# Reading a nanobody interface with 3-dehydroquinate dehydratase

The starting design was a nanobody (VHH) modelled against a mostly helical patch of 3-dehydroquinate dehydratase from Enterococcaceae. All structures and binding outcomes here came from computer prediction, not measurement.

Target sequence: MSKLKVRNLELGKGKPKVCVPLVAKNFEELFSEALRISQLDCDVIEWRADYFMYAHDERFMKKAAYFVRYAIDDKPLIFTYRTLQEGGGQHIGLDDYIKLNRMMMDTGLVDVVDLEFEMVLEKPSDIMVHAKEKNVKVLLSKHNHLLTPEKNQMYETIKDMYQLGGDISKLSVTPNSQQDVLNVLEISNKVKENHPEIPFVLISMGEMGQLSRMTGELYGSVLTYASNGKYLSAPGQLPISVVREGMEVIGYKRGSK

Starting nanobody: QVQLVESGGGLVQAGGSLRLSCTASGYTFIFAIMAWYRQAPGKERELVAAIDPDGDAQYADSVKGRFTISRDNTKNTVSLQMDSLKPEDTAVYYCNAMRPPTSDRPPKKFWGQGTQVTVSS

Modelled complex:
């Protein structure tokens, strides 16, 4: 049984779904890149709006969302404004962050909104309730670009995101040793075994952590993020074909036909 | 009921020109992207040209410099001027537009039935 349905996509059933970034600075680039990326062998597109020069303008963002939806047709779309604090392209204040994400939910054009866990905790609001009213799924996210937290902290963070109402709990961390990568895999397995009700993504970033991007069928992550052929949205992302081939090898089952 | 109807297809010799037209009814697409796609026998449908509400156009590499997309919002039409035609331009050409959502209605893409363009050597 799938853990979560987004359009016709079933997260938590079978292999992790492959998500690629849509990055563009202006309307011309946004439309042409969305058309190109819609033809790639990916399951989900994440629009990284933190690089878009008009991201703070409501009318332009509504137009941009229409352009993106036109280009990608029925493919699942995650809207993401990554803050500077978590590795994004542009500054945004907390009030504007909330207003932008609410407005994107109101468009009817996005399927999932990435809300940073720390931003949601910092200012109580009805944004989680609003998402449910608009039938938009919430991916709660947190990124540590410096280190890998203690194992129990990673475990509790994923649970806390779910308890706050996130439909998907996403934690991305940075390994400084191979033991850090092993700890990520261990906690991924613990969440999978102890909390099968929680759709989650736990990533060890960078070249050192690349194994975590291919092993989600074994360890429970429901999405994996790959490059779009021109842009990496996070350190260590691999080309789509490499990710899919790796997942086929790792997920091979003797006698399955 | 929303309909897109293409016209202007036909048979032309290589190096010649054709102008395709597509008229929408049942909805006014003044704030929408309108586009032309084509599908040759045995091939996937591909984008030929698209034009946004401000008149800015995108073209497939194979047609740049030879094809021009334009729109007339007063007539709810989009047109494709095709010059310097080649045999590889032979295909069924489809008009396309997307109706934006409202609070109670999802967005929807509409396609025309297509018009045949045949370029002889």
């Amino acid at each position: 049984m799938s853990k979560l349905k987004v359009r016709n996509l079933e997260l938590g059933k079978g292999k992790p779904k492959v998500c690629v970034p849509l990055v563009a600075k202006n309307f011309e680039e946004l439309f042409s890149e969305a058309l190109r990326i819609s033809q790639l062998d990916c399951d989900v597109i994440e629009w990284r709006a933190d690089y878009f020069m008009y991201a703070h303008d409501e009318r332009f963002m509504k137009k941009a969302a229409y352009f993106v939806r036109y280009a990608i047709d029925d493919k699942p779309l995650i809207f993401t404004y990554r803050t500077l604090q978590e590795g994004g392209g542009q500054h945004i204040g907390l009030d504007d962050y909330i207003k932008l994400n609410r407005m994107m939910m109101d468009t009817g054009l996005v399927d999932v909104v990435d809300l940073e866990f720390e931003m949601v905790l910092e200012k109580p609001s009805d944004i989680m309730v609003h998402a449910k009213e608009k039938n938009v799924k919430v991916l709660l996210s947190k990124h540590n670009h410096l280190l890998t937290p203690e194992k129990n902290q990673m475990y509790e963070t994923i649970k806390d995101m779910y308890q706050l109402g996130g439909d998907i709990s996403k934690l991305s961390v940075t390994p400084n040793s191979q033991q850090d990568v092993l700890n990520v895999l261990e906690i991924s397995n613990k969440v999978k075994e102890n909390h099968p009700e929680i759709p989650f993504v736990l990533i060890s970033m960078g070249e050192m952590g690349q194994l975590s991007r291919m092993t989600g069928e074994l360890y429970g992550s429901v999405l994996t993020y790959a490059s779009n052929g021109k842009y990496l949205s996070a350190p260590g992302q691999l080309p789509i074909s490499v990710v899919r081939e790796g997942m086929e090898v790792i997920g091979y089952k003797r006698g399955s036909k | 009921q929303v309909q897109l109807v293409e016209s202007g297809g036909g048979l032309v010799q290589a190096g010649g020109s054709l102008r395709l037209s597509c008229t929408a009814s049942g909805y006014t697409f003044i704030f929408a992207i309108m586009a032309w796609y084509r599908q040759a026998p045995g091939k996937e449908r591909e984008l030929v040209a698209a034009i946004d509400p401000d008149g800015d156009a995108q073209y497939a590499d194979s047609v740049k410099g030879r094809f021009t997309i334009s729109r007339d919002n007063t007539k709810n039409t989009v047109s494709l001027q095709m010059d310097s035609l080649k045999p590889e331009d032979t295909a069924v050409y489809y008009c396309n537009a997307m109706r934006p959502p409202t609070s109670d209605r999802p967005p929807k893409k509409f396609w025309g039935q297509g018009t045949q363009v045949t370029v002889s050597s």

Numbering runs sequentially along each chain, without an antibody scheme. In CDR1, the binder's I33 lay against target F31, Y66, F67 and Y70, and its backbone hydrogen-bonded to Y66. In CDR2, A50 and Q58 touched target F31, D52 touched target F67, and D54 formed a salt bridge with target K63.

From CDR3, N96 and K109 hydrogen-bonded to target Y70, the lysine through the target's backbone. M98 lay across target Y66, R69 and Y70, with a backbone hydrogen bond to Y66. P100 also met target Y66, while P101 and P107 reached target L109.

All substitutions were in the binder, and each mutant was built on and compared with the best design so far, called the template.

## 1. P100D

Introduced into the starting design, P100D produced a large gain in predicted binding. The aspartate rested against target Y66, as the proline had. Elsewhere, the binder's framework K64 gained a salt bridge with target E28, while I33 and M98 lost their backbone hydrogen bonds to target Y66.

Removing a proline frees the backbone, so CDR3 may have let the nanobody settle differently, though the local contacts alone did not explain the gain. This mutant became the template.

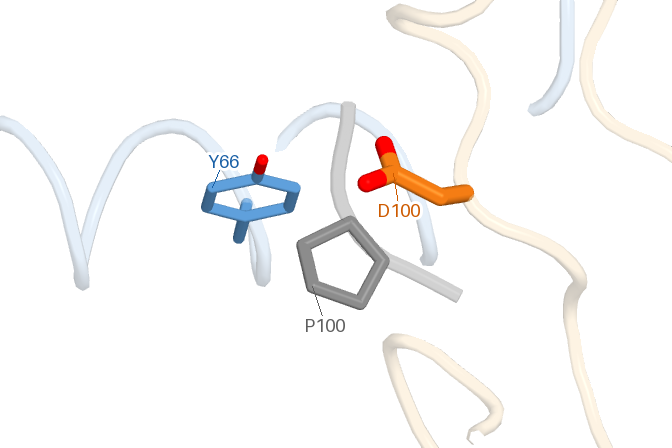
P100D beside target Y66, with the old side chain in gray, the new one in orange and target residues in blue. Dashes in these pictures mark polar contacts in a single prediction; a bond that most other predictions lack is treated as absent in the text.

## 2. D100N + T102I + P106V

Here D100N + T102I + P106V was examined, and predicted binding was greatly diminished. The model could not place the mutant reliably. D100 had touched target Y66, whereas T102 and P106 had no consistent partner. Losing the charge or reshaping CDR3 could have mattered, but the substitutions could not be judged separately. The template was kept.

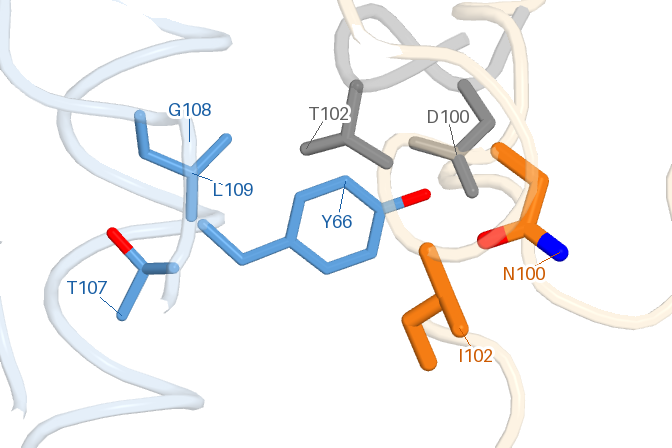
D100N and T102I with target Y66, T107, G108 and L109.

## 3. A50E + T102Q

In the A50E + T102Q mutant, predicted recognition of the target was much poorer, and no dependable pose emerged. A50 had sat against target F31, while T102 had made no lasting contact. Burying a carboxylate against a phenyl ring is costly, which made A50E the likelier cause, although it was not tested alone. Both were discarded.

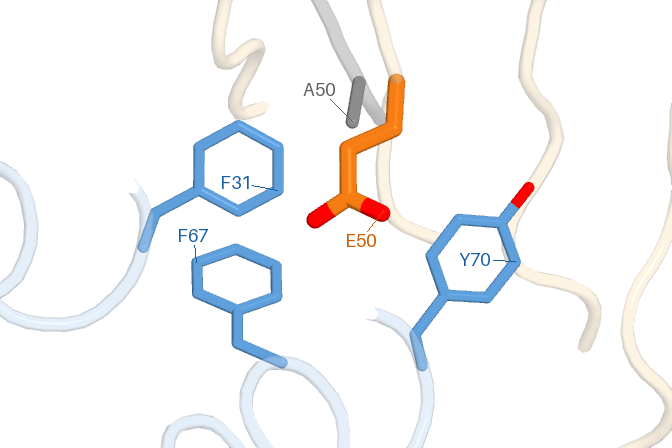
A50E with target F31, F67 and Y70.

## 4. Q58N + P107R + K108E

Q58N + P107R + K108E was strongly unfavorable for predicted binding, leaving the pose uncertain. In the template, Q58 reached target F27, F31 and F67, P107 leaned on target R69, and K108 had no regular contact. Asparagine may have fallen short of the rings, and the new arginine may have been repelled by target R69. None was retained.

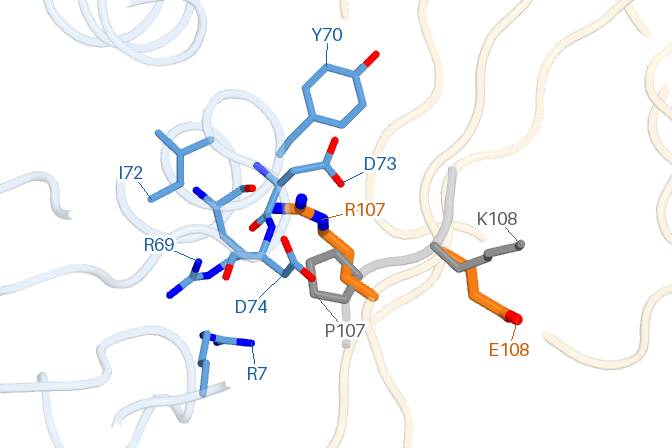
P107R and K108E, overlaid on the template's pose, with target R7, R69, Y70, I72, D73 and D74.

## 5. A32P + P107A

The predicted affinity conferred by A32P + P107A exceeded that of the template. P32 kept the alanine's contact with target Y66. Where P107 had rested on target R69, A107 only grazed target R69 and L109.

No substantial new contact accounted for the improvement. Proline may have stiffened CDR1 in a useful shape, but the credit belonged to the pair, which went into the template.

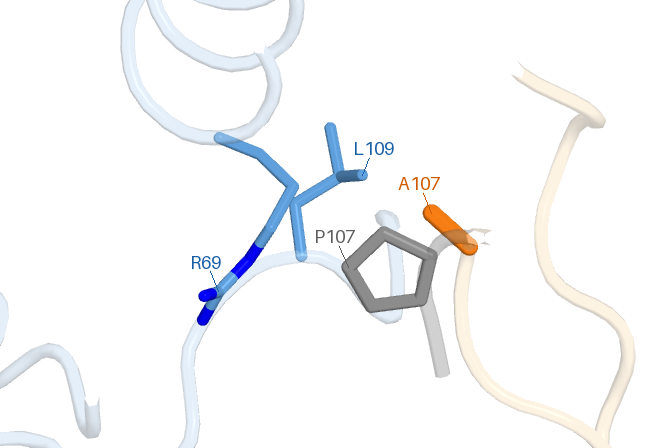
P107A near target R69 and L109, with the previous binder overlaid on the new pose.

## 6. A50W + K109I

Introduced into the template, A50W + K109I produced a large loss in predicted binding. W50 extended the alanine's contact with target F31 to F67. I109 merely brushed target D73, giving up the lysine's packing and backbone hydrogen bond at target Y70.

The binder's Y37 gained a hydrogen bond to target Y70, and P101 reached target Y66 and R69. However, I33 left target Y66 and F67, and A35 left target Y70. The bulky indole may have pried CDR1 away, compounding the loss of the lysine. Neither substitution was kept.

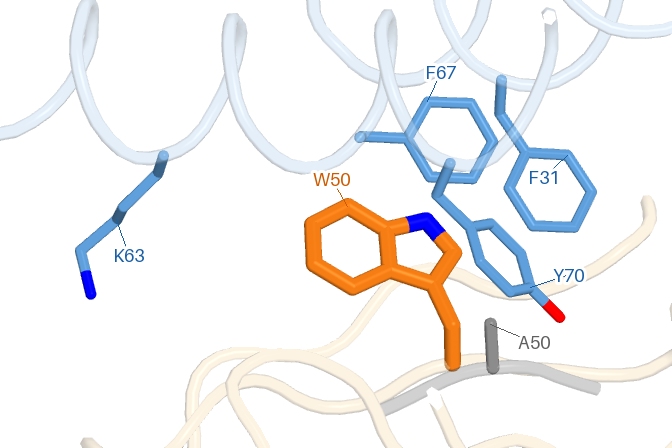
A50W with target F31, K63, F67 and Y70.

## 7. K109E

Here K109E was examined alone, and it sharply diminished predicted binding, with no convincing pose remaining. The lysine had hydrogen-bonded to the backbone of target Y70 and lain against Y70 and D73. Glutamate cannot donate that bond and would bring negative charge toward target D73, a plausible explanation for the loss. K109 stayed.

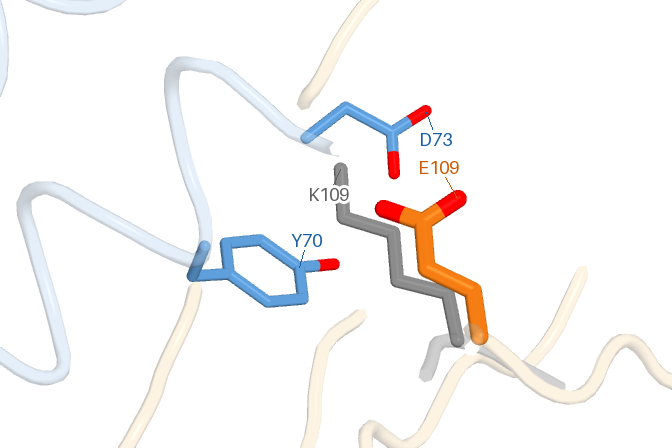
K109E, overlaid on the template's pose, beside target Y70 and D73.

## 8. I33N

In the I33N mutant, predicted recognition was poorer. Isoleucine had contacted target Y66, F67 and Y70. Asparagine kept both tyrosines and added a backbone hydrogen bond to Y70, but lost F67.

The binder's L47, A50 and D61 gained contacts with target Y70, F67 and S32, respectively, while N96, M98 and D100 lost packing on target Y70, R69 and Y66. A polar amide apparently filled this aromatic cluster less well than isoleucine, which was retained.

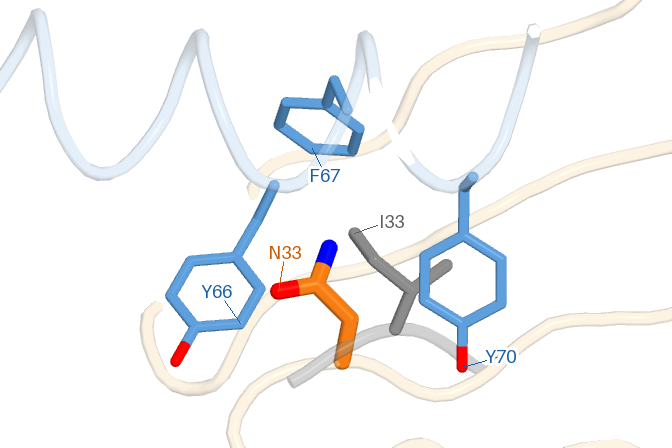
I33N among target Y66, F67 and Y70.

## 9. I33L + D100G + K109R

I33L + D100G + K109R was unfavorable for predicted binding. L33 touched the same target rings as isoleucine, and R109 preserved the lysine's contacts while adding a salt bridge with target D73. G100 lost both the packing and the hydrogen bond that D100 made with target Y66 in this template.

Glycine was the obvious suspect, though leucine or arginine could have fitted less well despite keeping their partners. The template was unchanged.

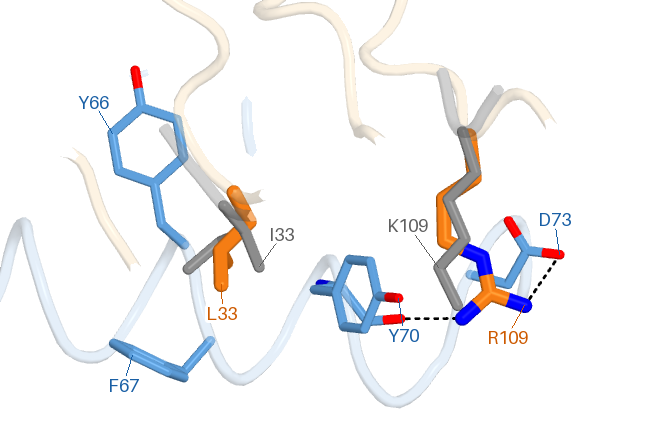
I33L and K109R with target Y66, F67, Y70 and D73.

## 10. D52E + D56Y + P101L

The predicted affinity of D52E + D56Y + P101L trailed far behind the template's, and the model found no trustworthy pose. D52 and D56 had both formed salt bridges with target K63, and P101 had rested on target G108 and L109. Lengthening one acid and removing the other could have disrupted the charge pairing, while leucine could have loosened CDR3. All were dropped.

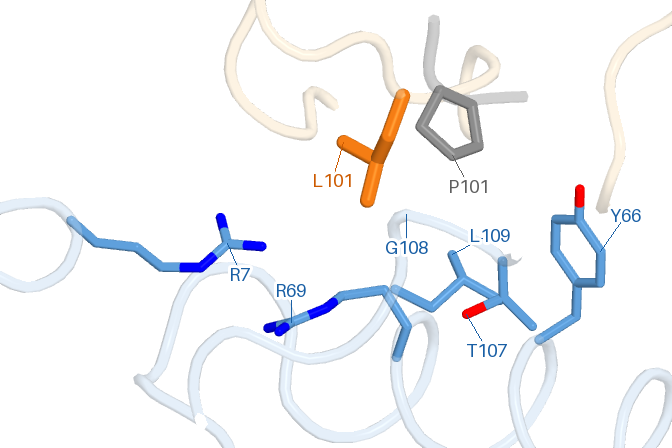
P101L with target R7, Y66, R69, T107, G108 and L109.

## 11. I33L + A35S

Introduced into the template, I33L + A35S caused a steep loss in predicted binding. L33 held target F67 and Y70 but lost Y66. S35 kept the alanine's contact with target Y70 and added a hydrogen bond to it. Meanwhile, A50 parted from target F31 and M98 from target R69.

The extra bond evidently did not compensate, perhaps because this area needed a precise nonpolar fit. The pair was set aside.

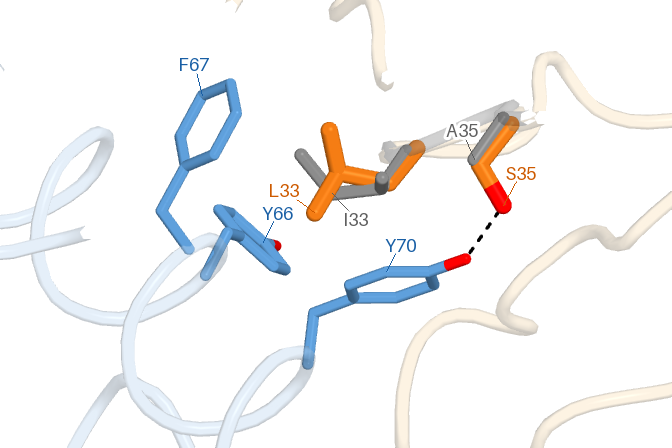
I33L and A35S against target Y66, F67 and Y70.

## 12. P32Y + I33T + A107T

Here P32Y + I33T + A107T was examined, and predicted binding fell greatly, with the mutant's placement unresolved. P32 had touched target Y66, I33 had contacted target Y66, F67 and Y70, and A107 had only skimmed the surface. A smaller, polar residue at 33 echoed I33N, but replacing the rigid proline may also have contributed. The template stood.

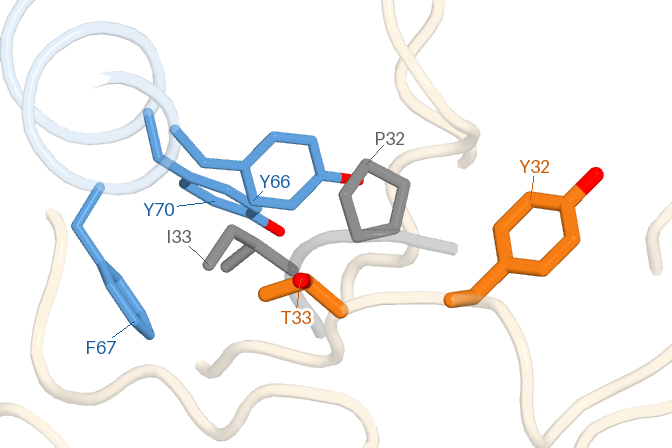
I33T and P32Y with target Y66, F67 and Y70.

## 13. Q58F + P106Y + A107P

In the Q58F + P106Y + A107P mutant, predicted recognition was better. Q58 had touched target F31 and F67, whereas F58 lay along target E28, F31 and S32. Position 106 traded a faint contact with target R7 for one with D74, and the restored P107 had no consistent partner.

The binder's Y37 gained a hydrogen bond to target Y70, and P101 picked up target Y66 and R69 as M98 lost them. D100 lost its hydrogen bond to target Y66. Aromatic packing by F58 was an appealing explanation, though it was never isolated. This became the template.

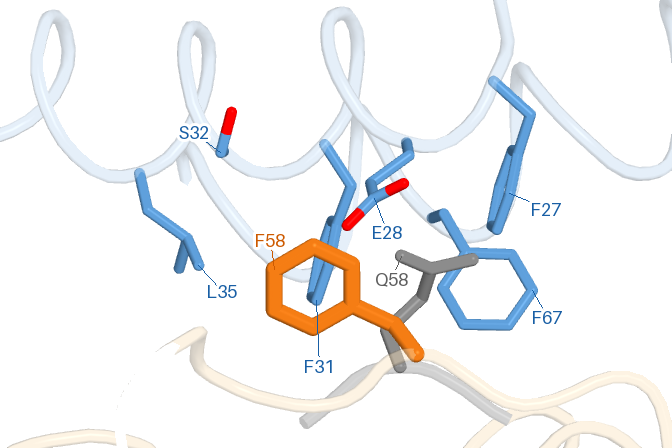
Q58F with target F27, E28, F31, S32, L35 and F67.

## 14. D52E + D56N + T102S

D52E + D56N + T102S was highly unfavorable for predicted binding and gave no reliable pose. These conservative-looking substitutions altered D52 and D56, both paired with target K63, and T102, which now touched target G108. Asparagine removed a charge and glutamate moved another, probably disturbing the acidic cluster. None was carried forward.

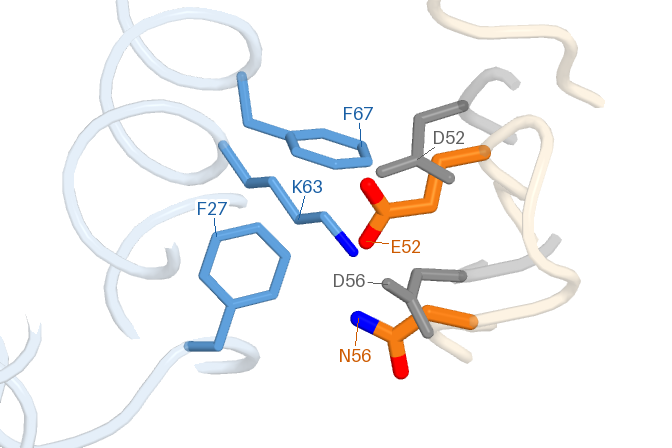
D52E and D56N with target F27, K63 and F67.

## 15. F58Y + N96G

The affinity predicted for F58Y + N96G fell well short of the template's. Y58 contacted target F31 and F67, losing the phenylalanine's contacts with E28 and S32. G96 gave up the asparagine's hydrogen bond and packing with target Y70, and K109 lost the salt bridge it made with target D73 in this template. Either the repositioned ring or the weaker hold on target Y70 could have been responsible. Both substitutions were discarded.

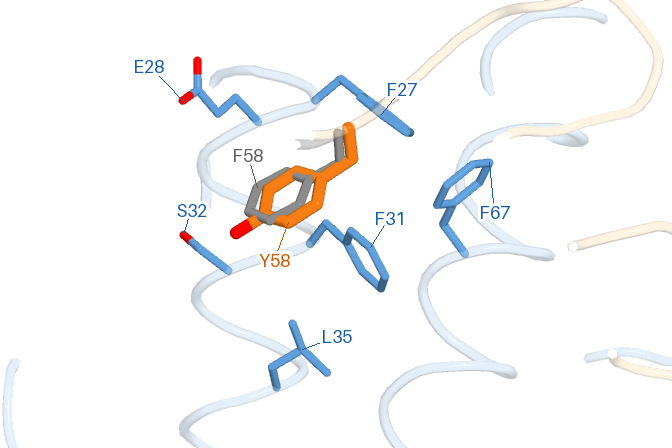
F58Y with target F27, E28, F31, S32, L35 and F67.

## 16. D52E

Introduced alone, D52E produced a large loss in predicted binding. Yet glutamate kept the salt bridge with target K63 and the contact with target F67. Both E52 and D56 gained packing against target K63, while framework L47 lost target L35.

The contacts did not fully explain so large a drop. The extra methylene may have nudged the binder out of register, which could also have hurt the earlier mutants containing D52E. Aspartate was retained.

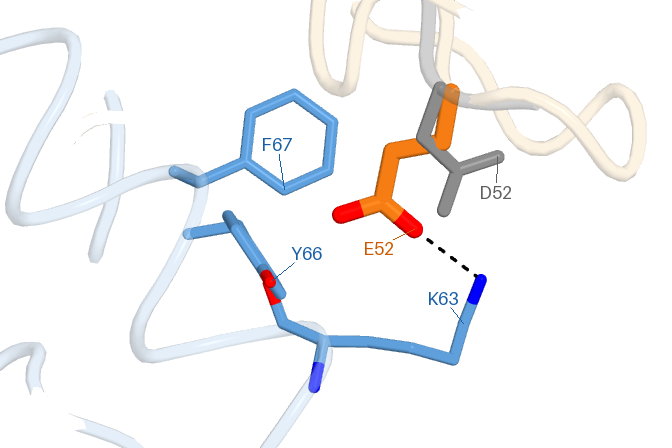
D52E with target K63, Y66 and F67.

## What the target wanted

The best design overall was mutant 13, carrying A32P + Q58F + P100D + P106Y relative to the start. It had a confidently modelled interface and far better predicted binding than the starting design.

Final nanobody: QVQLVESGGGLVQAGGSLRLSCTASGYTFIFPIMAWYRQAPGKERELVAAIDPDGDAFYADSVKGRFTISRDNTKNTVSLQMDSLKPEDTAVYYCNAMRDPTSDRYPKKFWGQGTQVTVSS

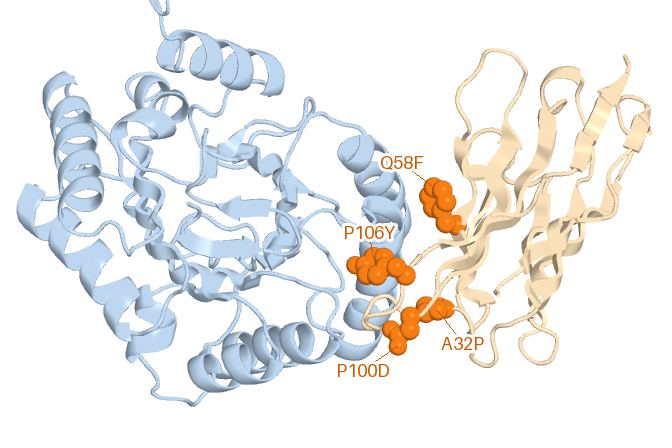
The final complex, with the target in pale blue, the binder in pale orange and side chains differing from the start as orange spheres.

The predictions favored close nonpolar packing on the target's aromatic patch. The binder's I33 covered target F67 and Y70, P32 and P101 met target Y66, and L47, A50 and F58 surrounded target F31. Target Y70 also took packing from A35 and M98 and hydrogen bonds from Y37, N96 and K109.

Around that patch, they favored complementary charges: D52, D54 and D56 for target K63, K64 for target E28, and K109 for target D73. Aspartate was preferred to proline at binder position 100, although it had no steady target contact in the final model.

Single substitutions gave the clearest predicted warnings: avoid asparagine at binder position 33, a longer acid at 52 and negative charge at 109. Combined mutants argued more tentatively against bulk or charge at 50, serine at 35, and losing D56 or N96. An added hydrogen bond or salt bridge did not guarantee better predicted binding, so the safer course was to preserve the fit around the target's rings.